The target is a DUF2750 domain-containing protein from Gammaproteobacteria.

Target sequence: MRYTPTESEYAAVPRMSDGERLDYFLTRVFETDEVWFLKNPMRPFERSLGGTIYLPVWPYRRFASEAALEQWQDCVPSSVSLDHYLEIMLAEQVSPGALIEIMPRGEAAGCVITPVRLRSILEAMIDVGSYHLDG

Starting nanobody, numbered sequentially along the chain: QVQLVESGGGLVQSGDSLRLSCTASGRISGFSIMGWYRQAPGKRRELVADIFSAGLTVYADSVKGRFTISRDNTKDTVYLQMNSLKPEDTAVYYCNAYNSGDAEEYWGKGTQVTVSS

This is the structural model for those sequences.
Amino acid sequence: MRYTPTESEYAAVPRMSDGERLDYFLTRVFETDEVWFLKNPMRPFERSLGGTIYLPVWPYRRFASEAALEQWQDCVPSSVSLDHYLEIMLAEQVSPGALIEIMPRGEAAGCVITPVRLRSILEAMIDVGSYHLDG
Amino acid sequence: QVQLVESGGGLVQSGDSLRLSCTASGRISGFSIMGWYRQAPGKRRELVADIFSAGLTVYADSVKGRFTISRDNTKDTVYLQMNSLKPEDTAVYYCNAYNSGDAEEYWGKGTQVTVSS
Repeated sequence: MRYTPTESEYAAVPRMSDGERLDYFLTRVFETDEVWFLKNPMRPFERSLGGTIYLPVWPYRRFASEAALEQWQDCVPSSVSLDHYLEIMLAEQVSPGALIEIMPRGEAAGCVITPVRLRSILEAMIDVGSYHLDG
Repeated sequence: QVQLVESGGGLVQSGDSLRLSCTASGRISGFSIMGWYRQAPGKRRELVADIFSAGLTVYADSVKGRFTISRDNTKDTVYLQMNSLKPEDTAVYYCNAYNSGDAEEYWGKGTQVTVSS
């Protein structure tokens, strides 16, 4: 079981489309049982852009750490298990109306998903225990 | 502005196959997720299968091995090949598409699949 991106994966991230980011995030958090986010300082970090609140997430520590160092220097990387993410964070700790921001790139929001939809996807993946990555 | 149109439903006998298709049209293309849900009378709508633009697939356990989801990203079209149909598969099947750019879901009107014993 791998807990870091390969160098090839790391190099590919800047060119990933929204769909590729979502696929990559989902397959990796399901494999590792880790959802990475930032804390500032005691609460999950959320950012506002254009009146909408976003909570950034990543599939590996390296990406979250890099984001903190480069963009959100008051934050520290943190992770929770997939079960904790589903039962506690998505259910209770995300601000009302906030969107989950998958592996953000630059200042624009990009790849986003509602907590309800993300929970539904993750629960389906856990319940059926099957998925395929094509390509 | 965005319209999902299903086709391929119908009445078949147990053991038969059907192929559903759904095409999205309108101002959005390249949906992050396209998929199929179904709802039988008196039951909640349930996931049948999702397919992601990069190829990840997720299936409900009840259809795994019998149904195959696929998509043609150039046409914003998703397909569901349903083999070895059972009376329990009788439901209205809804196409679903999710756009990660605006975090919005889009639904078709549904197509009836009926499997007689």

All structures and outcomes here are computed predictions, not measurements, so real binding may differ.

## Variant 1: S32A

The binder bearing S32A is predicted to outperform the starting sequence. In CDR1, S32 only grazes the target's L22, and alanine makes no lasting contact at all, so the contacts don't explain the gain. The swap is kept, and this becomes the parent sequence, the best design so far and the base for further swaps.

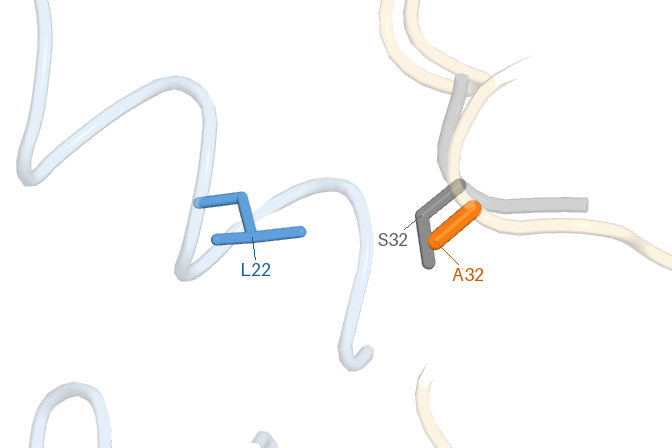
S32A beside target L22, with the old side chain in gray, the new one in orange and the target in blue. Here and below, any dashes link polar atoms that lie close in one sampled model; the text goes by what most predictions agree on, which may be fewer bonds.

## Variant 2: T57I

T57I leaves the binder's modelled hold on the target about as it was. This CDR2 threonine has no regular partner, whereas isoleucine lies against target H132 and D134 and forms a backbone-to-backbone hydrogen bond with H132. Binder A103 also picks up target V112, but binder L56 stops packing against target D23. These changes may offset each other, and the parent sequence stays unchanged.

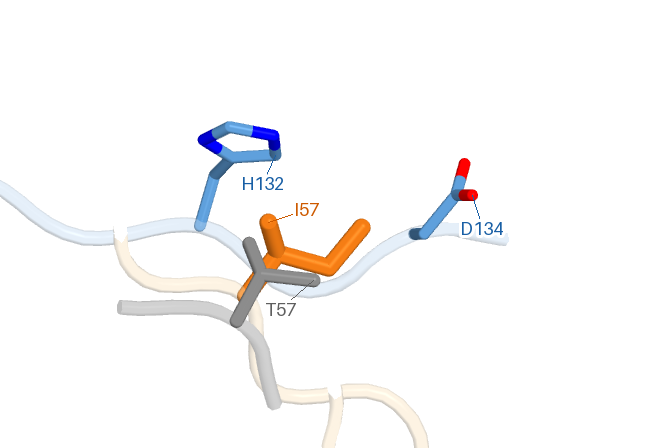
T57I with target H132 and D134.

## Variant 3: A54P

The binder with A54P is expected to underperform the parent sequence. A54, in CDR2, rests against E20 and D23 on a target helix. Proline keeps both contacts and adds target G19, so lost packing doesn't explain the result. Its ring may be too bulky or too restrictive for a loop this close to the helix. Alanine stays.

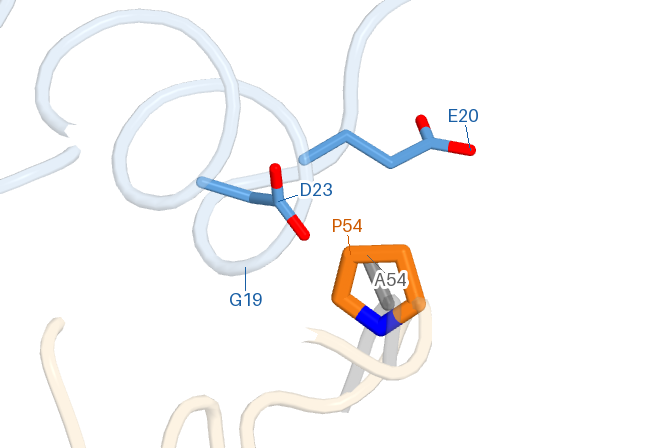
A54P with target G19, E20 and D23.

## Variant 4: L56V

The model suggests that L56V severely hinders recognition of the target. In CDR2, L56 lies across target D23, L26 and T27 while its backbone hydrogen-bonds to D23. With valine, the binder cannot be placed reliably on the target. Valine is also hydrophobic, but it is shorter and branches next to the backbone, so leucine's reach and shape probably matter. The swap is dropped.

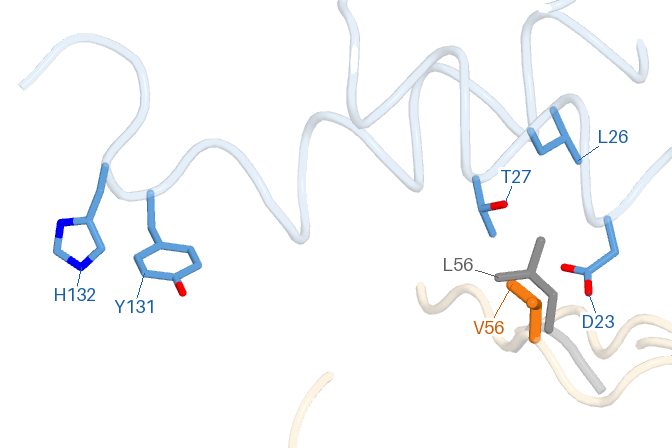
L56V with target D23, L26, T27, Y131 and H132.

## Variant 5: T57I and G101R

The binder carrying T57I and G101R outperforms the parent sequence in the prediction. I57 now brushes target Y131. In CDR3, G101 only skims target D18, while arginine comes lightly against D18, G110 and V112. Nearby, binder A103 gains packing with target V112 and I113.

T57I alone makes little difference on this same parent sequence, which points to G101R or to the combination. A positive charge near target D18 is plausibly helpful, although no salt bridge appears in this variant. Both swaps are carried forward.

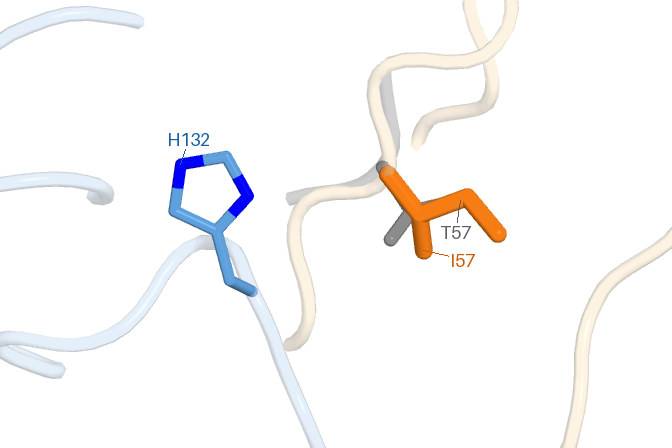
T57I with target H132.

## Variant 6: E105W

E105W leaves the predicted hold far looser than that of the parent sequence. E105, in CDR3, forms a salt bridge with target R117, and the tryptophan variant has no dependable binding arrangement. The likely cost is losing a negative charge beside the arginine, perhaps compounded by the bulk of the indole ring. Glutamate is retained.

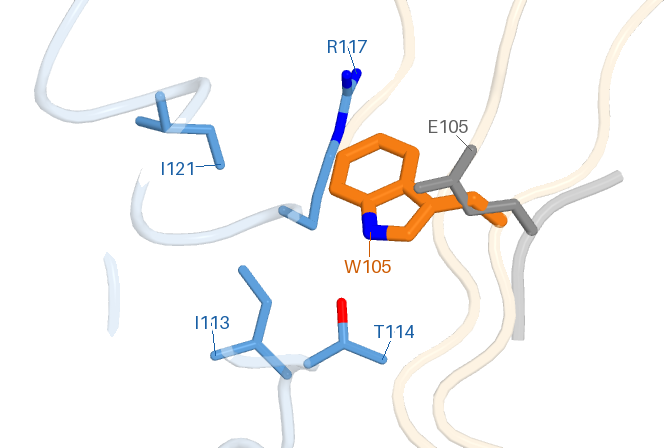
E105W with target I113, T114, R117 and I121.

## Variant 7: A54I

The binder with A54I is computed to fall far short of the parent sequence. Alanine fits against target E20 and D23, but isoleucine yields no convincing complex. Taken with the proline result, this suggests that there is little room between CDR2 and the helix here, and that a small side chain suits it. A54 remains.

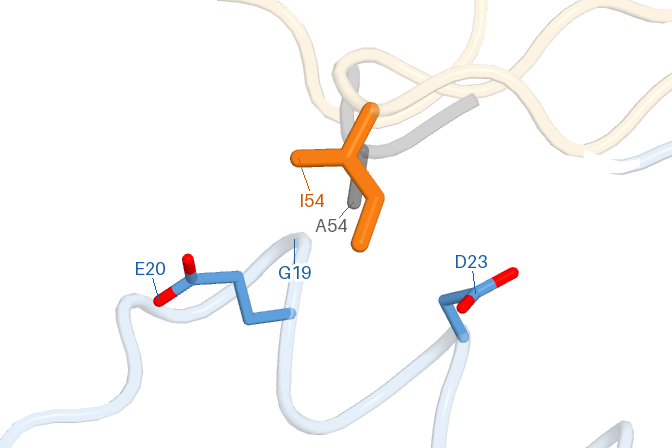
A54I with target G19, E20 and D23.

## Variant 8: A32D

Modelling suggests that A32D greatly enhances recognition of the target. Where alanine has only a glancing contact with target L22, aspartate hydrogen-bonds to the backbone of target G19. Elsewhere, binder I57 gains packing with target D134, and binder A103 loses it with target I113.

G19 lies near the start of a helix, where exposed backbone NH groups often welcome a carboxylate. That could explain why aspartate does better than either alanine or serine. D32 joins the parent sequence.

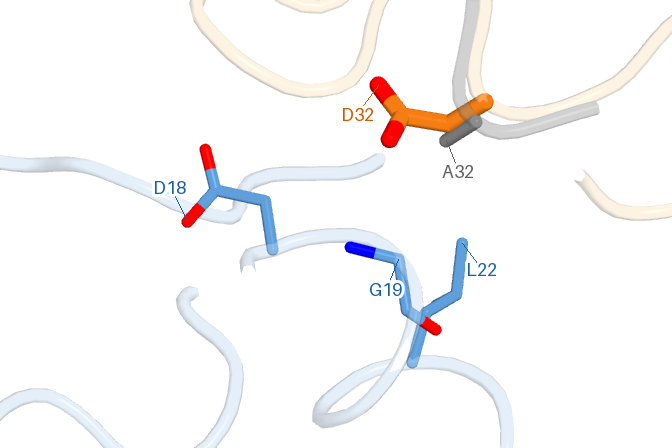
A32D with target D18, G19 and L22.

## Variant 9: Y98D

The binder bearing Y98D is predicted to perform far below the parent sequence. Y98, in CDR3, does two jobs: it hydrogen-bonds to the backbone of target V112 and I113, and it packs against I113 and R117. With aspartate, the model finds no trustworthy placement. An acid near an arginine may look attractive, but it probably cannot replace tyrosine's reach and flat surface. The swap is discarded.

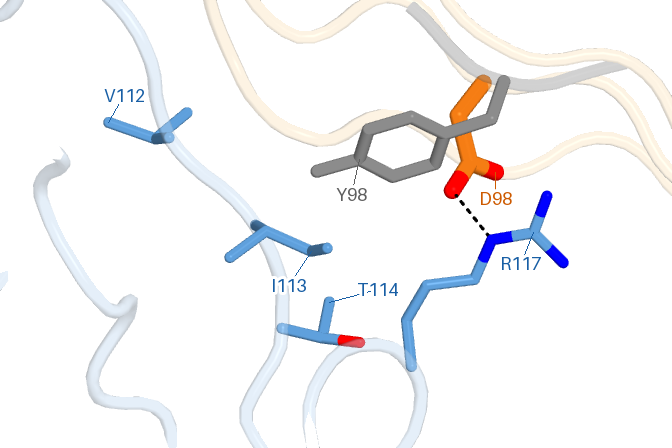
Y98D with target V112, I113, T114 and R117.

## Variant 10: Y98L

Y98L loosens the computed hold relative to the parent sequence. Leucine still leans on target R117, but loses tyrosine's packing with target I113 and its hydrogen bonds to the V112 and I113 backbone. Binder A103 gains contact with I113, apparently without making up the difference. Hydrophobic bulk seems to cover only part of the job, and Y98 stays.

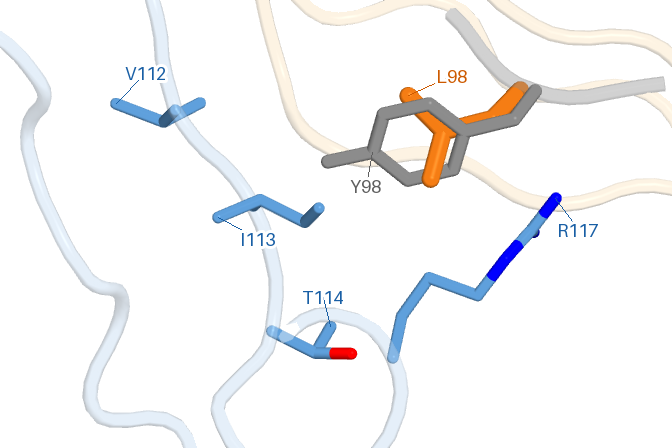
Y98L with target V112, I113, T114 and R117.

## Variant 11: L56D and Y98G

The binder with L56D and Y98G is expected to trail the parent sequence by a wide margin. L56 normally sits among target D23, L26, Y131 and L133, so aspartate would put a charge into a largely hydrophobic patch next to another acid. Glycine removes the side chain that engages target V112, I113 and R117. No reliable complex emerges, and the loss can't be apportioned between the swaps. Neither is kept.

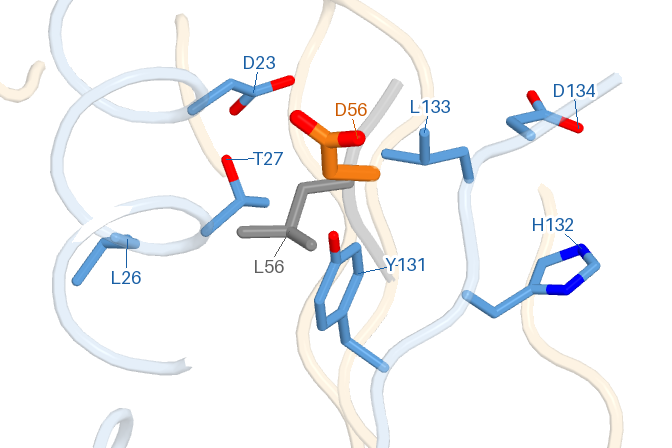
L56D laid onto the parent sequence's pose, with target D23, L26, T27 and Y131 through D134.

## Variant 12: S100K

The prediction is that S100K strongly hinders recognition of the target. S100, in CDR3, pairs with target V112 through a backbone-to-backbone hydrogen bond, and with lysine the binder's position becomes uncertain. Lysine could make the same bond in principle, but backbones this close may leave no room for its long, charged side chain. Serine is retained.

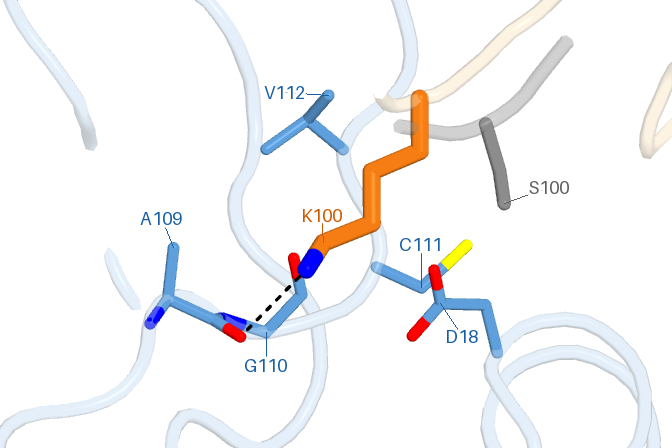
S100K with target D18, A109, G110, C111 and V112.

## Variant 13: Y98N

The binder carrying Y98N does far worse than the parent sequence in the model. Asparagine hardly reaches target R117 and keeps none of tyrosine's contacts with target V112 and I113. Over in CDR2, binder I57 also loses its packing with target H132 and D134. Both short polar replacements cost more than leucine does, suggesting that this position needs bulk as well as hydrogen bonding. The parent sequence is unchanged.

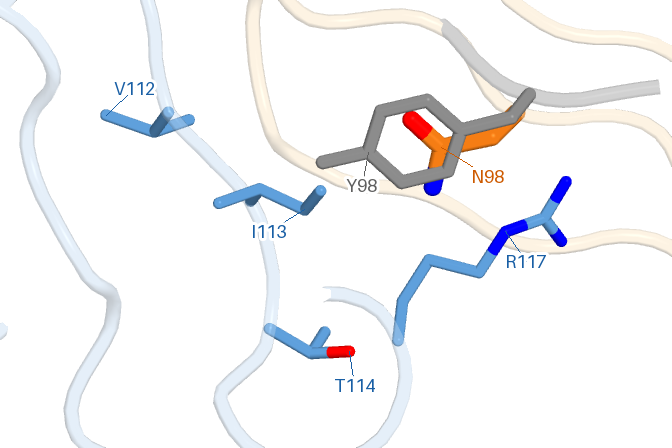
Y98N with target V112, I113, T114 and R117.

## Variant 14: N99R

N99R tightens the predicted hold compared with the parent sequence. Neither asparagine nor arginine at this CDR3 position makes a persistent target contact, and the salt bridge from binder D50 to target R117 disappears. The contacts therefore don't account for the gain, though an effect on loop shape or longer-range electrostatics is possible. R99 is carried forward.

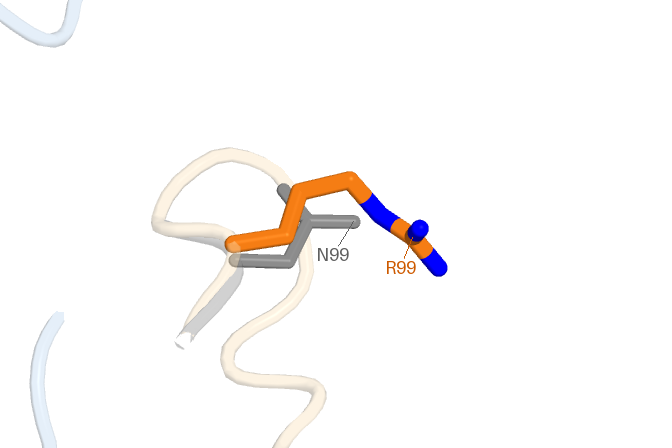
N99R, with no target residue near enough to be drawn.

## Variant 15: D32E

The binder with D32E is expected to roughly match the parent sequence. Glutamate gives up the hydrogen bond to target G19 and settles against target D18 and L22, bringing its charge close to that of D18. Binder S100 gains a hydrogen bond to D18. Around target R117, binder D50 regains its salt bridge and Y37 adds packing, while Y98 loses its own.

The G19 bond thus looks replaceable, perhaps because the new contacts balance its loss and the charge repulsion. With no clear advantage to the swap, D32 stays.

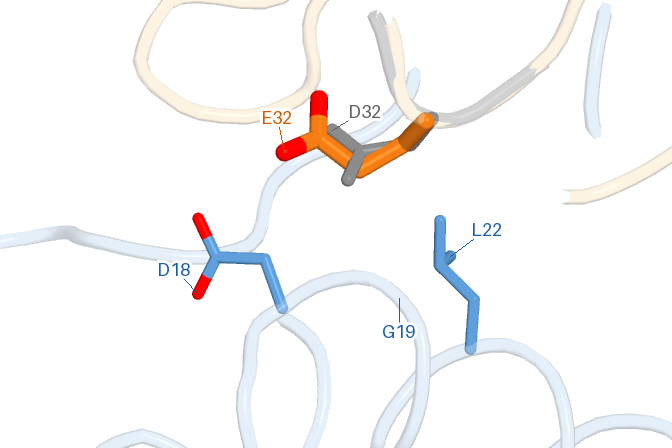
D32E with target D18, G19 and L22.

## Variant 16: V58T

The model suggests that V58T sharply impairs recognition of the target. V58, in CDR2, nestles against A124 and M125 on a target helix, while threonine only skims those residues and target Y131. Binder Y37 loses its hydrogen bond to target R117, and binder L56 and D61 lose packing with target D23 and D127, respectively.

New contacts from binder I33 and D50 to target R117, and from binder A103 to target V112, don't compensate. Threonine is about valine's size, so the likely problem is a hydroxyl facing a nonpolar surface. Valine is kept.

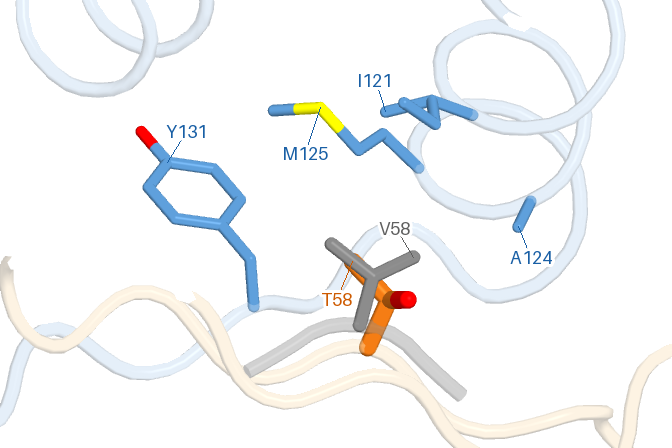
V58T with target I121, A124, M125 and Y131.

## What the predictions favor

The best design overall is variant 14, which is predicted to bind far better than the start and differs from it by S32D, T57I, N99R and G101R.

Final sequence: QVQLVESGGGLVQSGDSLRLSCTASGRISGFDIMGWYRQAPGKRRELVADIFSAGLIVYADSVKGRFTISRDNTKDTVYLQMNSLKPEDTAVYYCNAYRSRDAEEYWGKGTQVTVSS

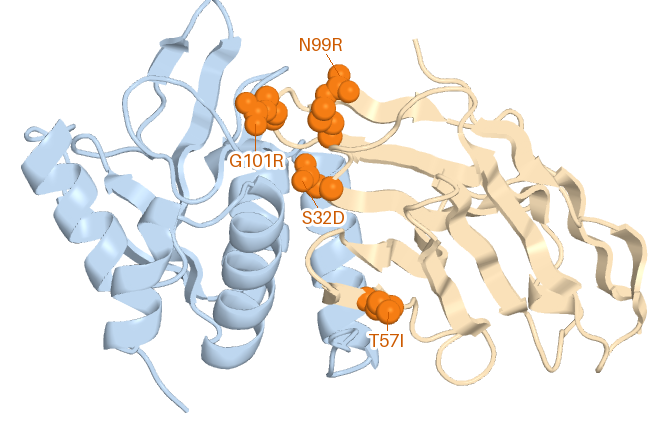
The final complex, with the target in pale blue, the binder in pale orange and the side chains that differ from the start as orange spheres.

The predictions favor a binder that surrounds target R117, with a salt bridge from E105, hydrogen bonds from Y37 and N96, and packing from Y98. Tyrosine beats every replacement tried there, probably because it also reaches the backbone of target V112 and I113. A small residue at binder position 100 appears to suit the backbone pairing next door.

In CDR2, the preference is for closely fitted nonpolar side chains: alanine at 54 against target E20 and D23, leucine at 56 reaching target L26, Y131 and L133, and valine at 58 on target A124 and M125. Binder F52, which is never varied, covers target L22, L26 and I121. Binder I57 lies along target H132 and D134, though it brings no clear gain alone.

Near target D18 and G19, the model favors an acid at binder position 32, with aspartate and glutamate about equal. It also favors a design with arginine at 101, which forms a salt bridge with D18 in the final complex, and at 99, for reasons the contacts leave open.

The swaps to avoid, on these predictions, are larger residues at binder positions 54 and 100, shorter ones at 56 and 98, a polar one at 58, and a bulky neutral one in place of E105. Even swaps as conservative as L56V and V58T carry a large predicted cost.